The target is a bacterial DUF2442 domain-containing protein.

Target sequence: MNPRVKAVKPNPDYTITLVFTNGEVKRFDVKPYLHVGIFRQLKDKSIFNSVKPFLGSVQWEHGQDFCPDTLYMDSVPEAA

Starting minibinder sequence: QKFKVSDYKIKDYGGYPVDKKLKDKNGNEVYAKPHLHSDKVLRYRVYTIKGDDYTEHQFDTVEEMIEFLNKIL

Computed backbone of the complex, before any changes:
């Protein structure tokens, strides 16, 4: 089972920094999803900045949520 | 049968209320929510909260998720 999200920070460039239960810190790019359904609302910075950890994943103010495995597998290590 | 697909609010995202807390037969909190995958297809999860832990169940369709909810709620 992939690690789950325990903390999240929104970044100004439409990425989110994620802390996982195994201690990894990774960055996930939300930009590819900003045209998809209710995720279009995330273009508004006040909404984008509402992201919080929720049940091993993240959730934005209006219920936008990603598969927790997508968050882990598609994110990149924080720091090059 | 307590719930039908038509009983859920319809939004772009599959129509499930965010922040709505449901209770199972034992009084445990239950959350039913869609989630987006990397292929941009929504799938559906039900979480049951038991103290500091939770269980996860995933379904490919709203209908399958509703049938599960009707068994536990």
């Amino acid at each position: 089972m992939n690690p789950r999200v325990k903390a999240v920070k929104p970044n100004p460039d439409y990425t989110i920094t994620l802390v996982f239960t195994n201690g990894e810190v990774k960055r996930f790019d939300v930009k590819p999803y900003l045209h998809v359904g209710i995720f279009r609302q995330l273009k508004d910075k006040s909404i984008f900045n509402s992201v919080k950890p929720f049940l091993g994943s993240v959730q934005w103010e209006h219920g936008q949520d990603f598969c927790p495995d997508t968050l882990y597998m598609d994110s990149v290590p924080e720091a090059a | 049968q307590k719930f039908k697909v038509s009983d859920y609010k319809i939004k772009d995202y599959g129509g499930y209320p965010v922040d709505k807390k449901l209770k199972d037969k034992n009084g445990n909190e239950v959350y039913a929510k869609p989630h987006l995958h990397s292929d941009k297809v929504l799938r559906y999860r039900v979480y049951t909260i038991k103290g500091d832990d939770y269980t996860e169940h995933q379904f490919d369709t709203v209908e399958e998720m509703i049938e599960f909810l009707n068994k536990i709620l």

All structures and outcomes here are computed predictions, not measurements, and real binding may differ.

Q: Trial 1 edits the starting binder, the initial baseline: Y to R at position 13, H to W at position 37 and S to W at position 38. Y13 grazes target I38, H37 rests against target C67, and S38's backbone hydrogen-bonds to target T70. Is the variant predicted to at least match the baseline?

A: No, it falls far short, and no reliable complex emerges. Two adjacent tryptophans may crowd the interface, though no edit is tested alone.

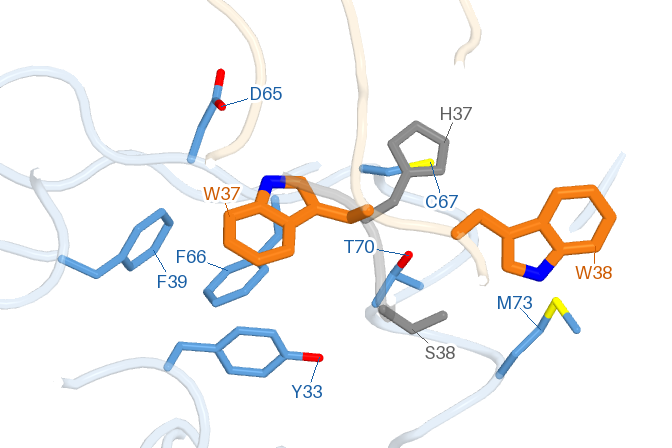
H to W at position 37 and S to W at position 38 are shown with target C67 and T70, with old side chains gray, new ones orange and target residues blue. In every panel, a dashed line is a polar contact in that particular model; the text counts only contacts that most of the models share.

Q: Trial 2 changes P to Y at position 17, D to N at position 19 and P to S at position 34. P17 has no stable contact, D19 grazes target Q59, and P34 grazes target D65. Where is it predicted to land relative to the baseline?

A: Above it, becoming the baseline. The binder shifts, its H35 and H37 gaining hydrogen bonds to target D65 and T70, while its K33 and L36 lose some packing. Removing a strand proline may favor backbone pairing, and N19 may ease repulsion near target D65.

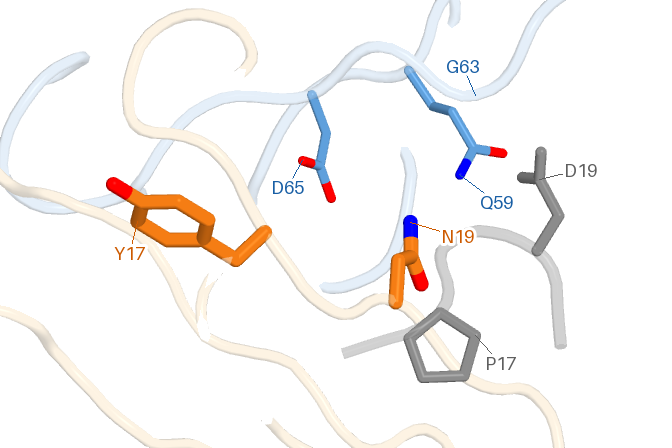
P to Y at position 17 and D to N at position 19 are overlaid near target Q59, G63 and D65.

Q: Trial 3 changes Y to L at position 47 and Q to F at position 58. Y47 contacts target L55, and Q58 brushes target R4. Is the predicted effect affinity-enhancing, affinity-reducing or neutral?

A: Affinity-enhancing in the prediction, and both edits carry forward. L47 still meets target L55, and F58 covers target P68, plausibly burying more nonpolar surface. Another shift brings binder Y17 against target I38 but undoes the hydrogen bonds just gained.

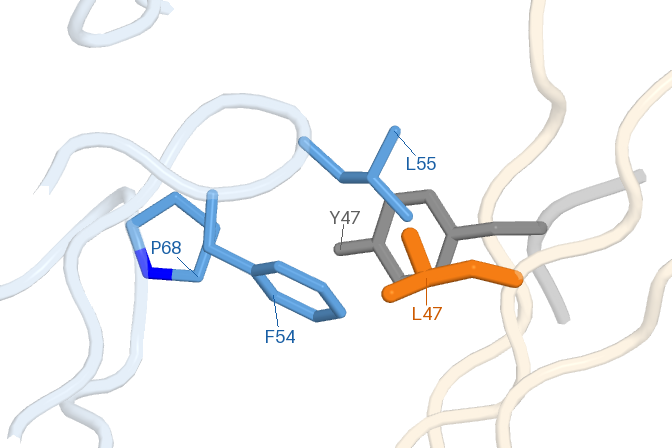
Y to L at position 47 appears with target F54, L55 and P68.

Q: Trial 4 changes Q to W at position 1 and S to R at position 34. Q1 has no lasting contact, and S34 skims target D65. Should this be at least as good as the baseline?

A: No, it is predicted to be far worse. Neither new residue engages the target, and binder Y17 loses its hold on target I38 and H62. The edited residues' own contacts do not explain the drop.

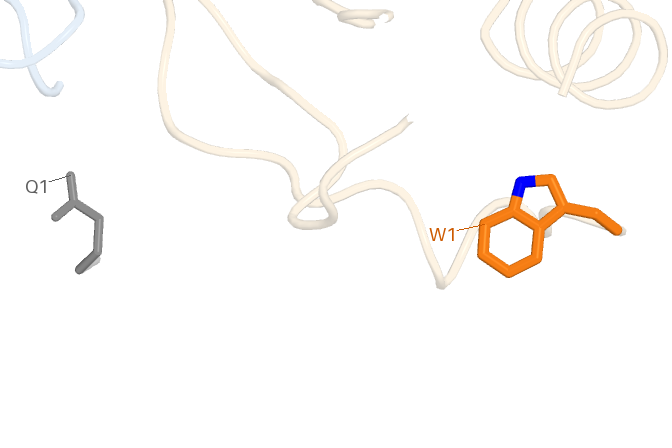
Q to W at position 1 is overlaid on the new pose, with no target residue nearby.

Q: Trial 5 changes S to R at position 38 and L to S at position 47. S38's backbone bonds to target T70, and L47 leans on target L55. Where does the prediction place it?

A: About on par, so the baseline stays. R38 keeps the backbone bond and adds a salt bridge to target D74, while S47 hardly reaches target L55. A gain and a loss may cancel.

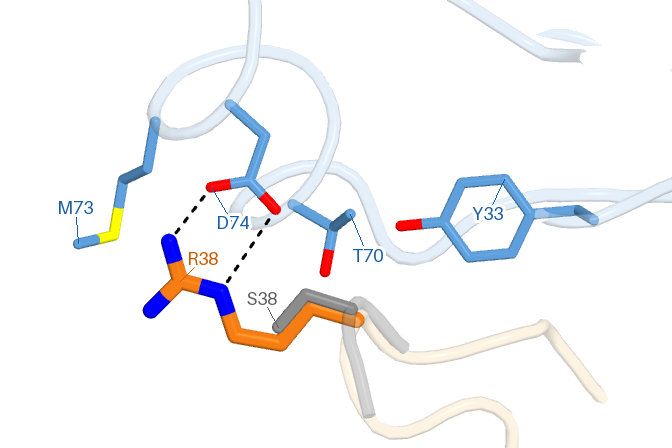
S to R at position 38 appears with target T70 and D74.

Q: Trial 6 changes Y to F at position 8, I to N at position 10 and G to E at position 14, all loop positions without stable target contacts. Is affinity expected to rise, fall or hold?

A: It is expected to rise, and this becomes the baseline. Of the new residues, only N10 even brushes the target, at I38. However, binder Y13 gains packing against target R40 and Q41, and binder Y17 moves its hydrogen bond from the backbone of target H62 to that of I38. The edits may work indirectly by repositioning the loop.

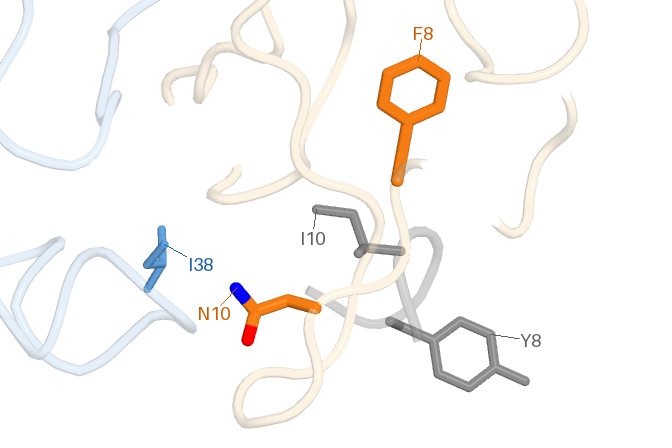
I to N at position 10 and Y to F at position 8 are overlaid with target I38.

Q: Trial 7 changes K to P at position 40, L to I at position 47 and I to L at position 49. K40 lies across target P32, Y33, H35 and V36, while L47 contacts target L55 and I49 grazes it. Does the modelled variant clear the baseline's bar?

A: No, it misses widely. P40 has no stable contact, while the other two positions keep theirs. Proline, short and poorly suited to a strand, is the likeliest cause.

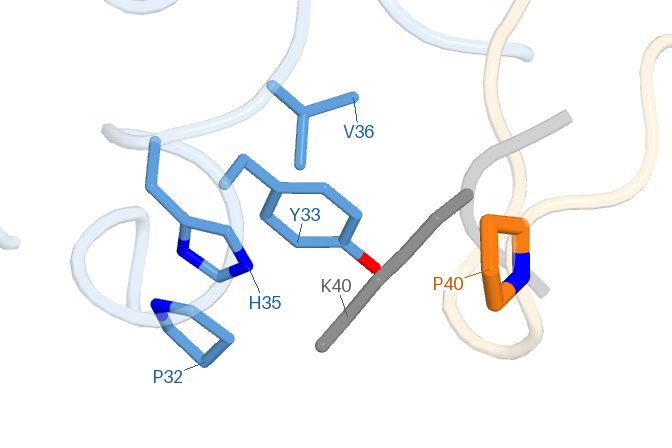
K to P at position 40 appears with target P32, Y33, H35 and V36.

Q: Trial 8 changes Y to E at position 31, H to K at position 35 and L to F at position 47. Y31 covers target F54 and L55, H35 lines target D65 through C67, and L47 meets target L55. Where is it expected to land?

A: Far below the baseline, with no dependable binding arrangement. A charge beside the nonpolar patch and loss of the central histidine are both plausible causes.

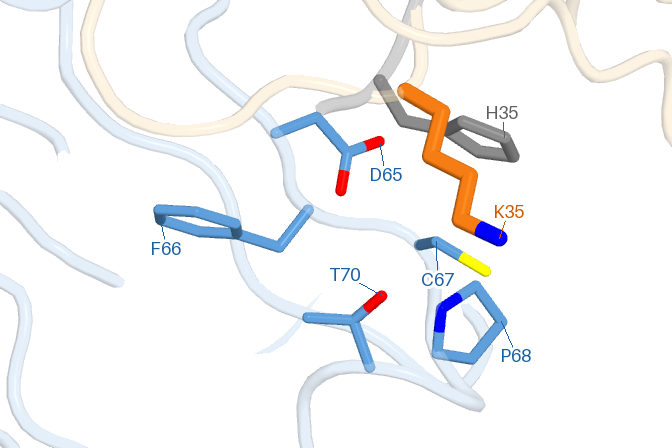
H to K at position 35 is laid onto the earlier pose beside target D65, F66 and C67.

Q: Trial 9 changes K to G at position 33, S to H at position 34 and H to L at position 37. K33 contacts target F54 and D65 and hydrogen-bonds to target Q59 and G63. S34 skims target D65, and H37 meets target C67. Is this predicted to enhance affinity, reduce it or neither?

A: It greatly reduces predicted affinity, and the binder cannot be placed reliably. Glycine may both remove contacts and loosen the second strand, though all three edits could contribute.

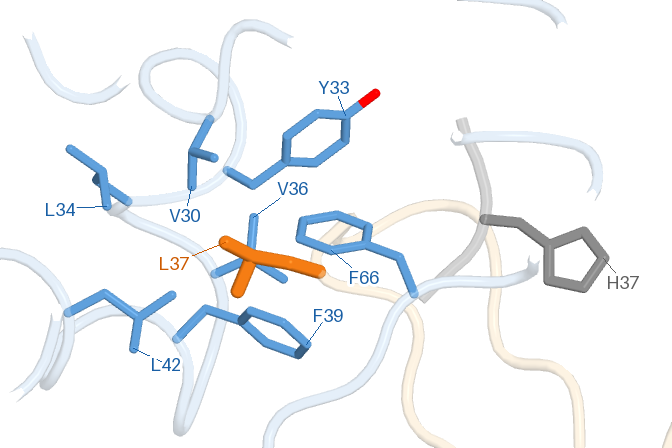
H to L at position 37 is laid onto the earlier pose with target Y33, F39 and F66.

Q: Trial 10 changes Y to D at position 13, K to R at position 33 and L to M at position 42. Y13 covers target G37, I38, R40 and Q41, K33 engages target F54, Q59, G63 and D65, and L42 grazes target F39. Is it predicted to match or beat the baseline?

A: No, it falls far short. D13 and M42 have no stable contacts, whereas R33 keeps most of lysine's and forms a salt bridge with target D65. Losing the tyrosine's broad packing probably matters most.

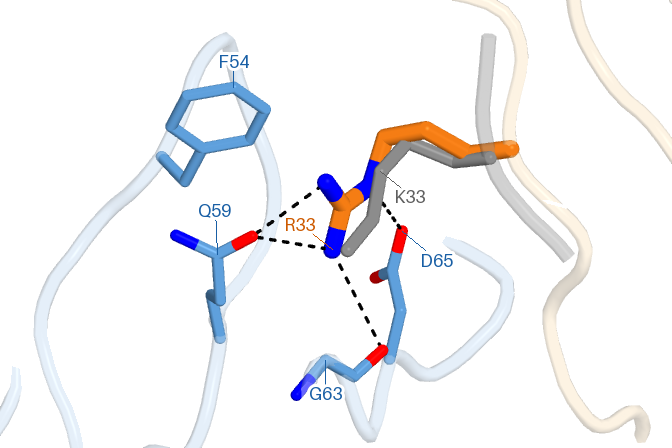
K to R at position 33 appears with target F54, Q59, G63 and D65.

Q: Trial 11 changes Y to H at position 13, K to A at position 33 and L to W at position 42. The old residues respectively cover the target's I38 region, bridge its F54 and D65, and graze its F39. Where does it stand in the prediction?

A: Far below the baseline. W42 packs against target F39, but H13 and A33 make only glancing contact. One improved contact seems unable to offset two weakened sites.

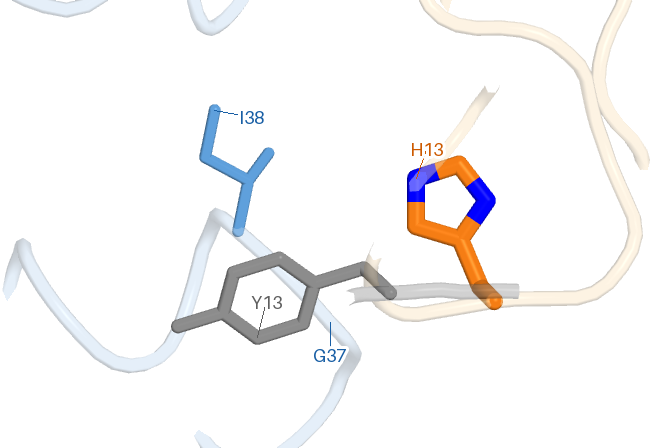
Y to H at position 13 is overlaid near target G37 and I38.

Q: Trial 12 changes Y to L at position 13, Y to W at position 31 and K to R at position 40. Y13 covers the target's I38 region, Y31 its F54 and L55, and K40 its P32, Y33, H35 and V36. Is the computed effect on affinity favorable, unfavorable or neutral?

A: It is computed to be unfavorable. W31 keeps both partners, and R40 bonds to target P32's backbone but packs less widely. L13 reaches only target V36 and G37, suggesting that leucine cannot fully replace the ring.

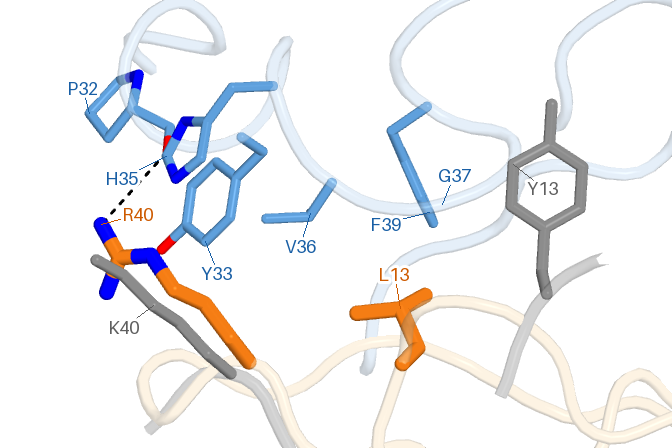
Y to L at position 13 and K to R at position 40 are overlaid near target P32, Y33, V36 and G37.

Q: Trial 13 changes R to Y at position 45 and E to D at position 56. R45 forms a salt bridge with target D65 and touches target P68, while E56 pairs with target R4. Is it expected to keep up with the baseline?

A: No, it falls short. Y45 hydrogen-bonds to target D65, and the shorter D56 scarcely reaches target R4. Losing both salt bridges is a likely reason, along with lost packing by binder Y54 and F58.

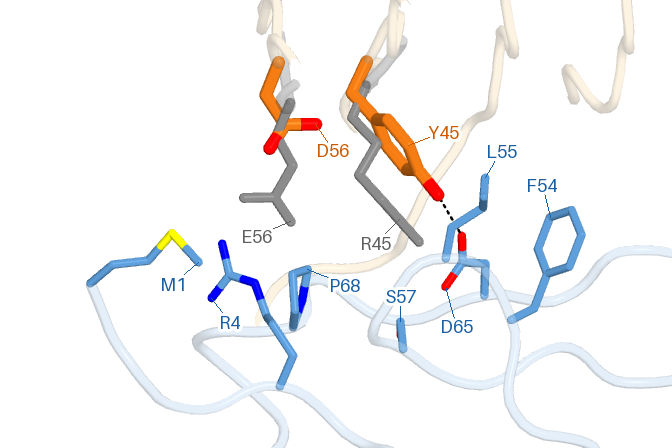
R to Y at position 45 and E to D at position 56 appear with target R4, D65 and P68.

Q: Trial 14 changes N to T at position 10, K to A at position 33 and E to R at position 56. N10 brushes target I38, K33 engages target F54, Q59, G63 and D65, and E56 pairs with target R4. Where does the modelled variant rank?

A: Far below the baseline. T10 loses contact, A33 keeps only faint ones, and R56 turns to target L55 and P68. Removing the lysine and reversing the charge near target R4 probably both hurt.

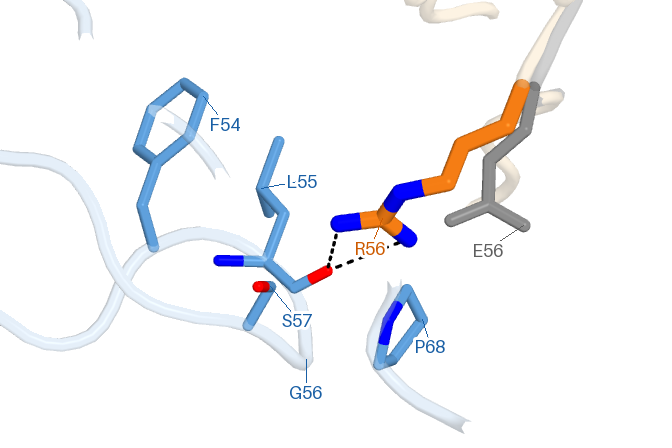
E to R at position 56 is overlaid near target L55 and P68.

Q: Trial 15 changes L to D at position 42 and Y to A at position 54. L42 grazes target F39, and Y54 rests on target L55. How would you classify the predicted effect on affinity?

A: As strongly affinity-reducing in the prediction. Neither new residue holds a contact. Alanine may leave target L55 less covered, and aspartate may sit poorly near nonpolar target F39.

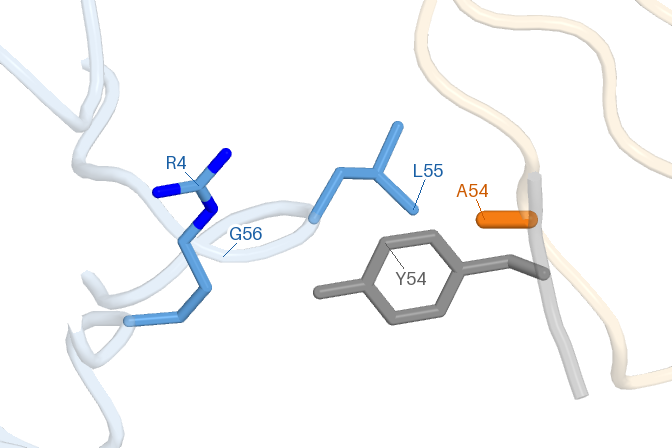
Y to A at position 54 appears with target R4, L55 and G56.

Q: Trial 16 changes H to Y at position 37 and K to N at position 40. H37 meets target C67, and K40 spans target P32, Y33, H35 and V36. Is it predicted to reach the baseline's level?

A: No, it is far worse. Y37 still meets target C67, but N40 retains only target V36. Asparagine seems too short for this surface, although the bulkier tyrosine may also contribute.

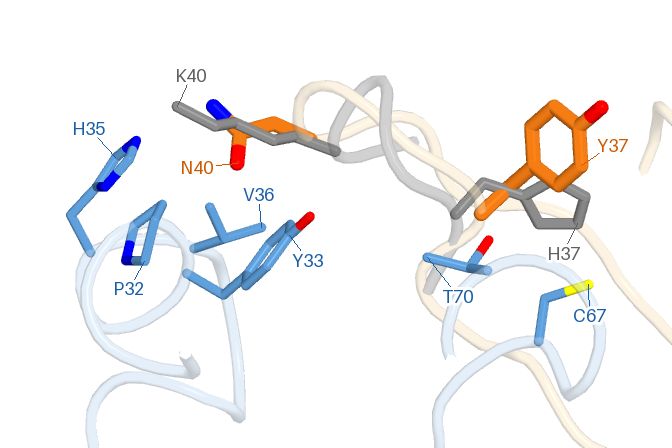
K to N at position 40 and H to Y at position 37 appear with target V36 and C67.

Q: Trial 17 changes N to Y at position 10, Y to M at position 31 and K to R at position 40. N10 brushes target I38, Y31 covers target F54 and L55, and K40 spans the target's P32 to V36 stretch. Where does the prediction put it?

A: Far below the baseline. R40 stays engaged, but Y10 has no stable contact, M31 loses target L55, and binder Y13 leaves target G37, I38 and R40. A disturbed loop and thinner nonpolar packing may share the blame.

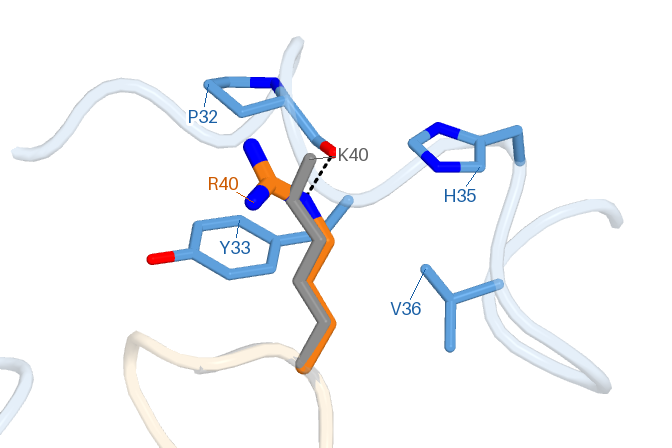
K to R at position 40 appears with target P32, Y33, H35 and V36.

Q: Trial 18 changes Y to F at position 31, L to K at position 36 and L to N at position 42. Y31 covers target F54 and L55, and L42 grazes target F39. L36 nestles among target Y33, V36, F39 and F66, pairing its backbone with target D65 and C67. Should modelled affinity rise, fall or hold?

A: Modelled affinity falls steeply. F31 keeps its partners, but N42 loses contact, and K36 gives up both the packing and the backbone bonds. The hydrophobic pocket probably rejects a charge.

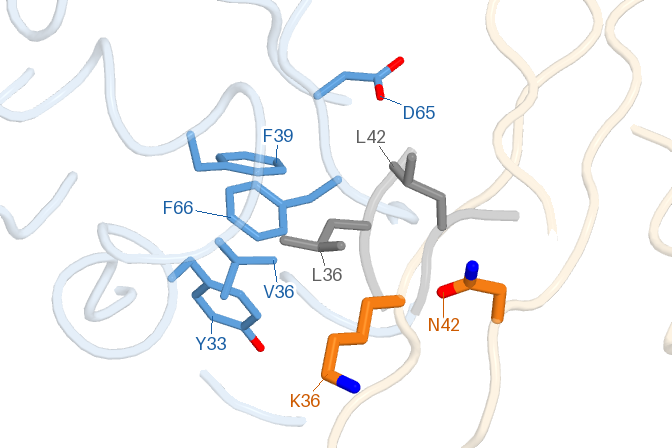
L to K at position 36 and L to N at position 42 appear with target Y33, V36, F39 and F66.

Q: Trial 19 changes S to T at position 38, K to R at position 40 and R to K at position 45. S38 bonds to target T70, K40 spans the target's P32 to V36 stretch, and R45 engages target D65 and P68. Is it predicted to be at least as good as the baseline?

A: Yes, it roughly matches it, and the baseline stays. T38 adds hydrogen bonds to target T70 and D74, R40 bonds to target P32's backbone, and K45 keeps the salt bridge with target D65. These conservative edits appear to preserve each position's role.

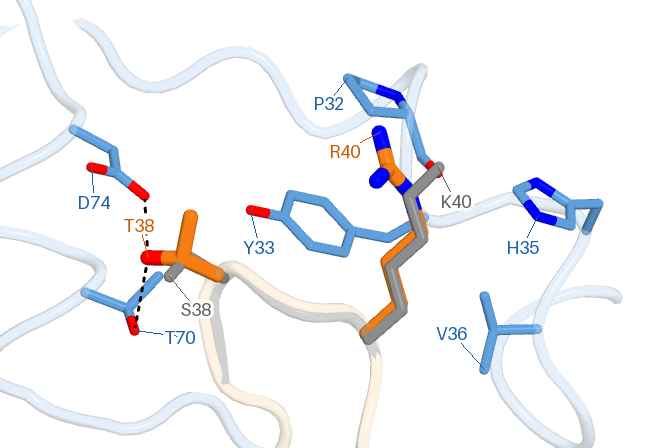
K to R at position 40 and S to T at position 38 appear with target P32, Y33, T70 and D74.

The best design carries the edits of trials 2, 3 and 6 and is predicted to be far better than the start: QKFKVSDFKNKDYEGYYVNKKLKDKNGNEVYAKSHLHSDKVLRYRVLTIKGDDYTEHFFDTVEEMIEFLNKIL

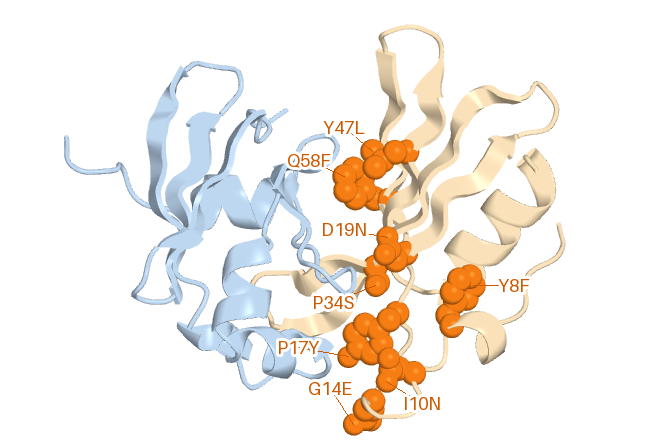
The final complex shows the target in pale blue and the binder in pale orange, with side chains that differ from the start as orange spheres.

The predictions favor a binder whose second strand pairs with the backbone of target D65 and C67, with a nonpolar L36 in the adjoining pocket and histidines on either side. They favor tyrosines at binder positions 13 and 17 around target I38, binder Y31, L47 and Y54 around target L55, and binder F58 on target P68. Long, positive side chains suit binder positions 33, 40 and 45, and glutamate at 56 has the reach and charge for target R4. Binder position 38 appears to accept serine, threonine or arginine.

Because edits come in groups, these individual roles are inferences. The predictions argue against putting charges on the nonpolar patches, introducing proline or glycine into the contacting strands, crowding binder positions 37 and 38 with large rings, and shortening the side chains at binder positions 13, 33, 40, 54 and 56.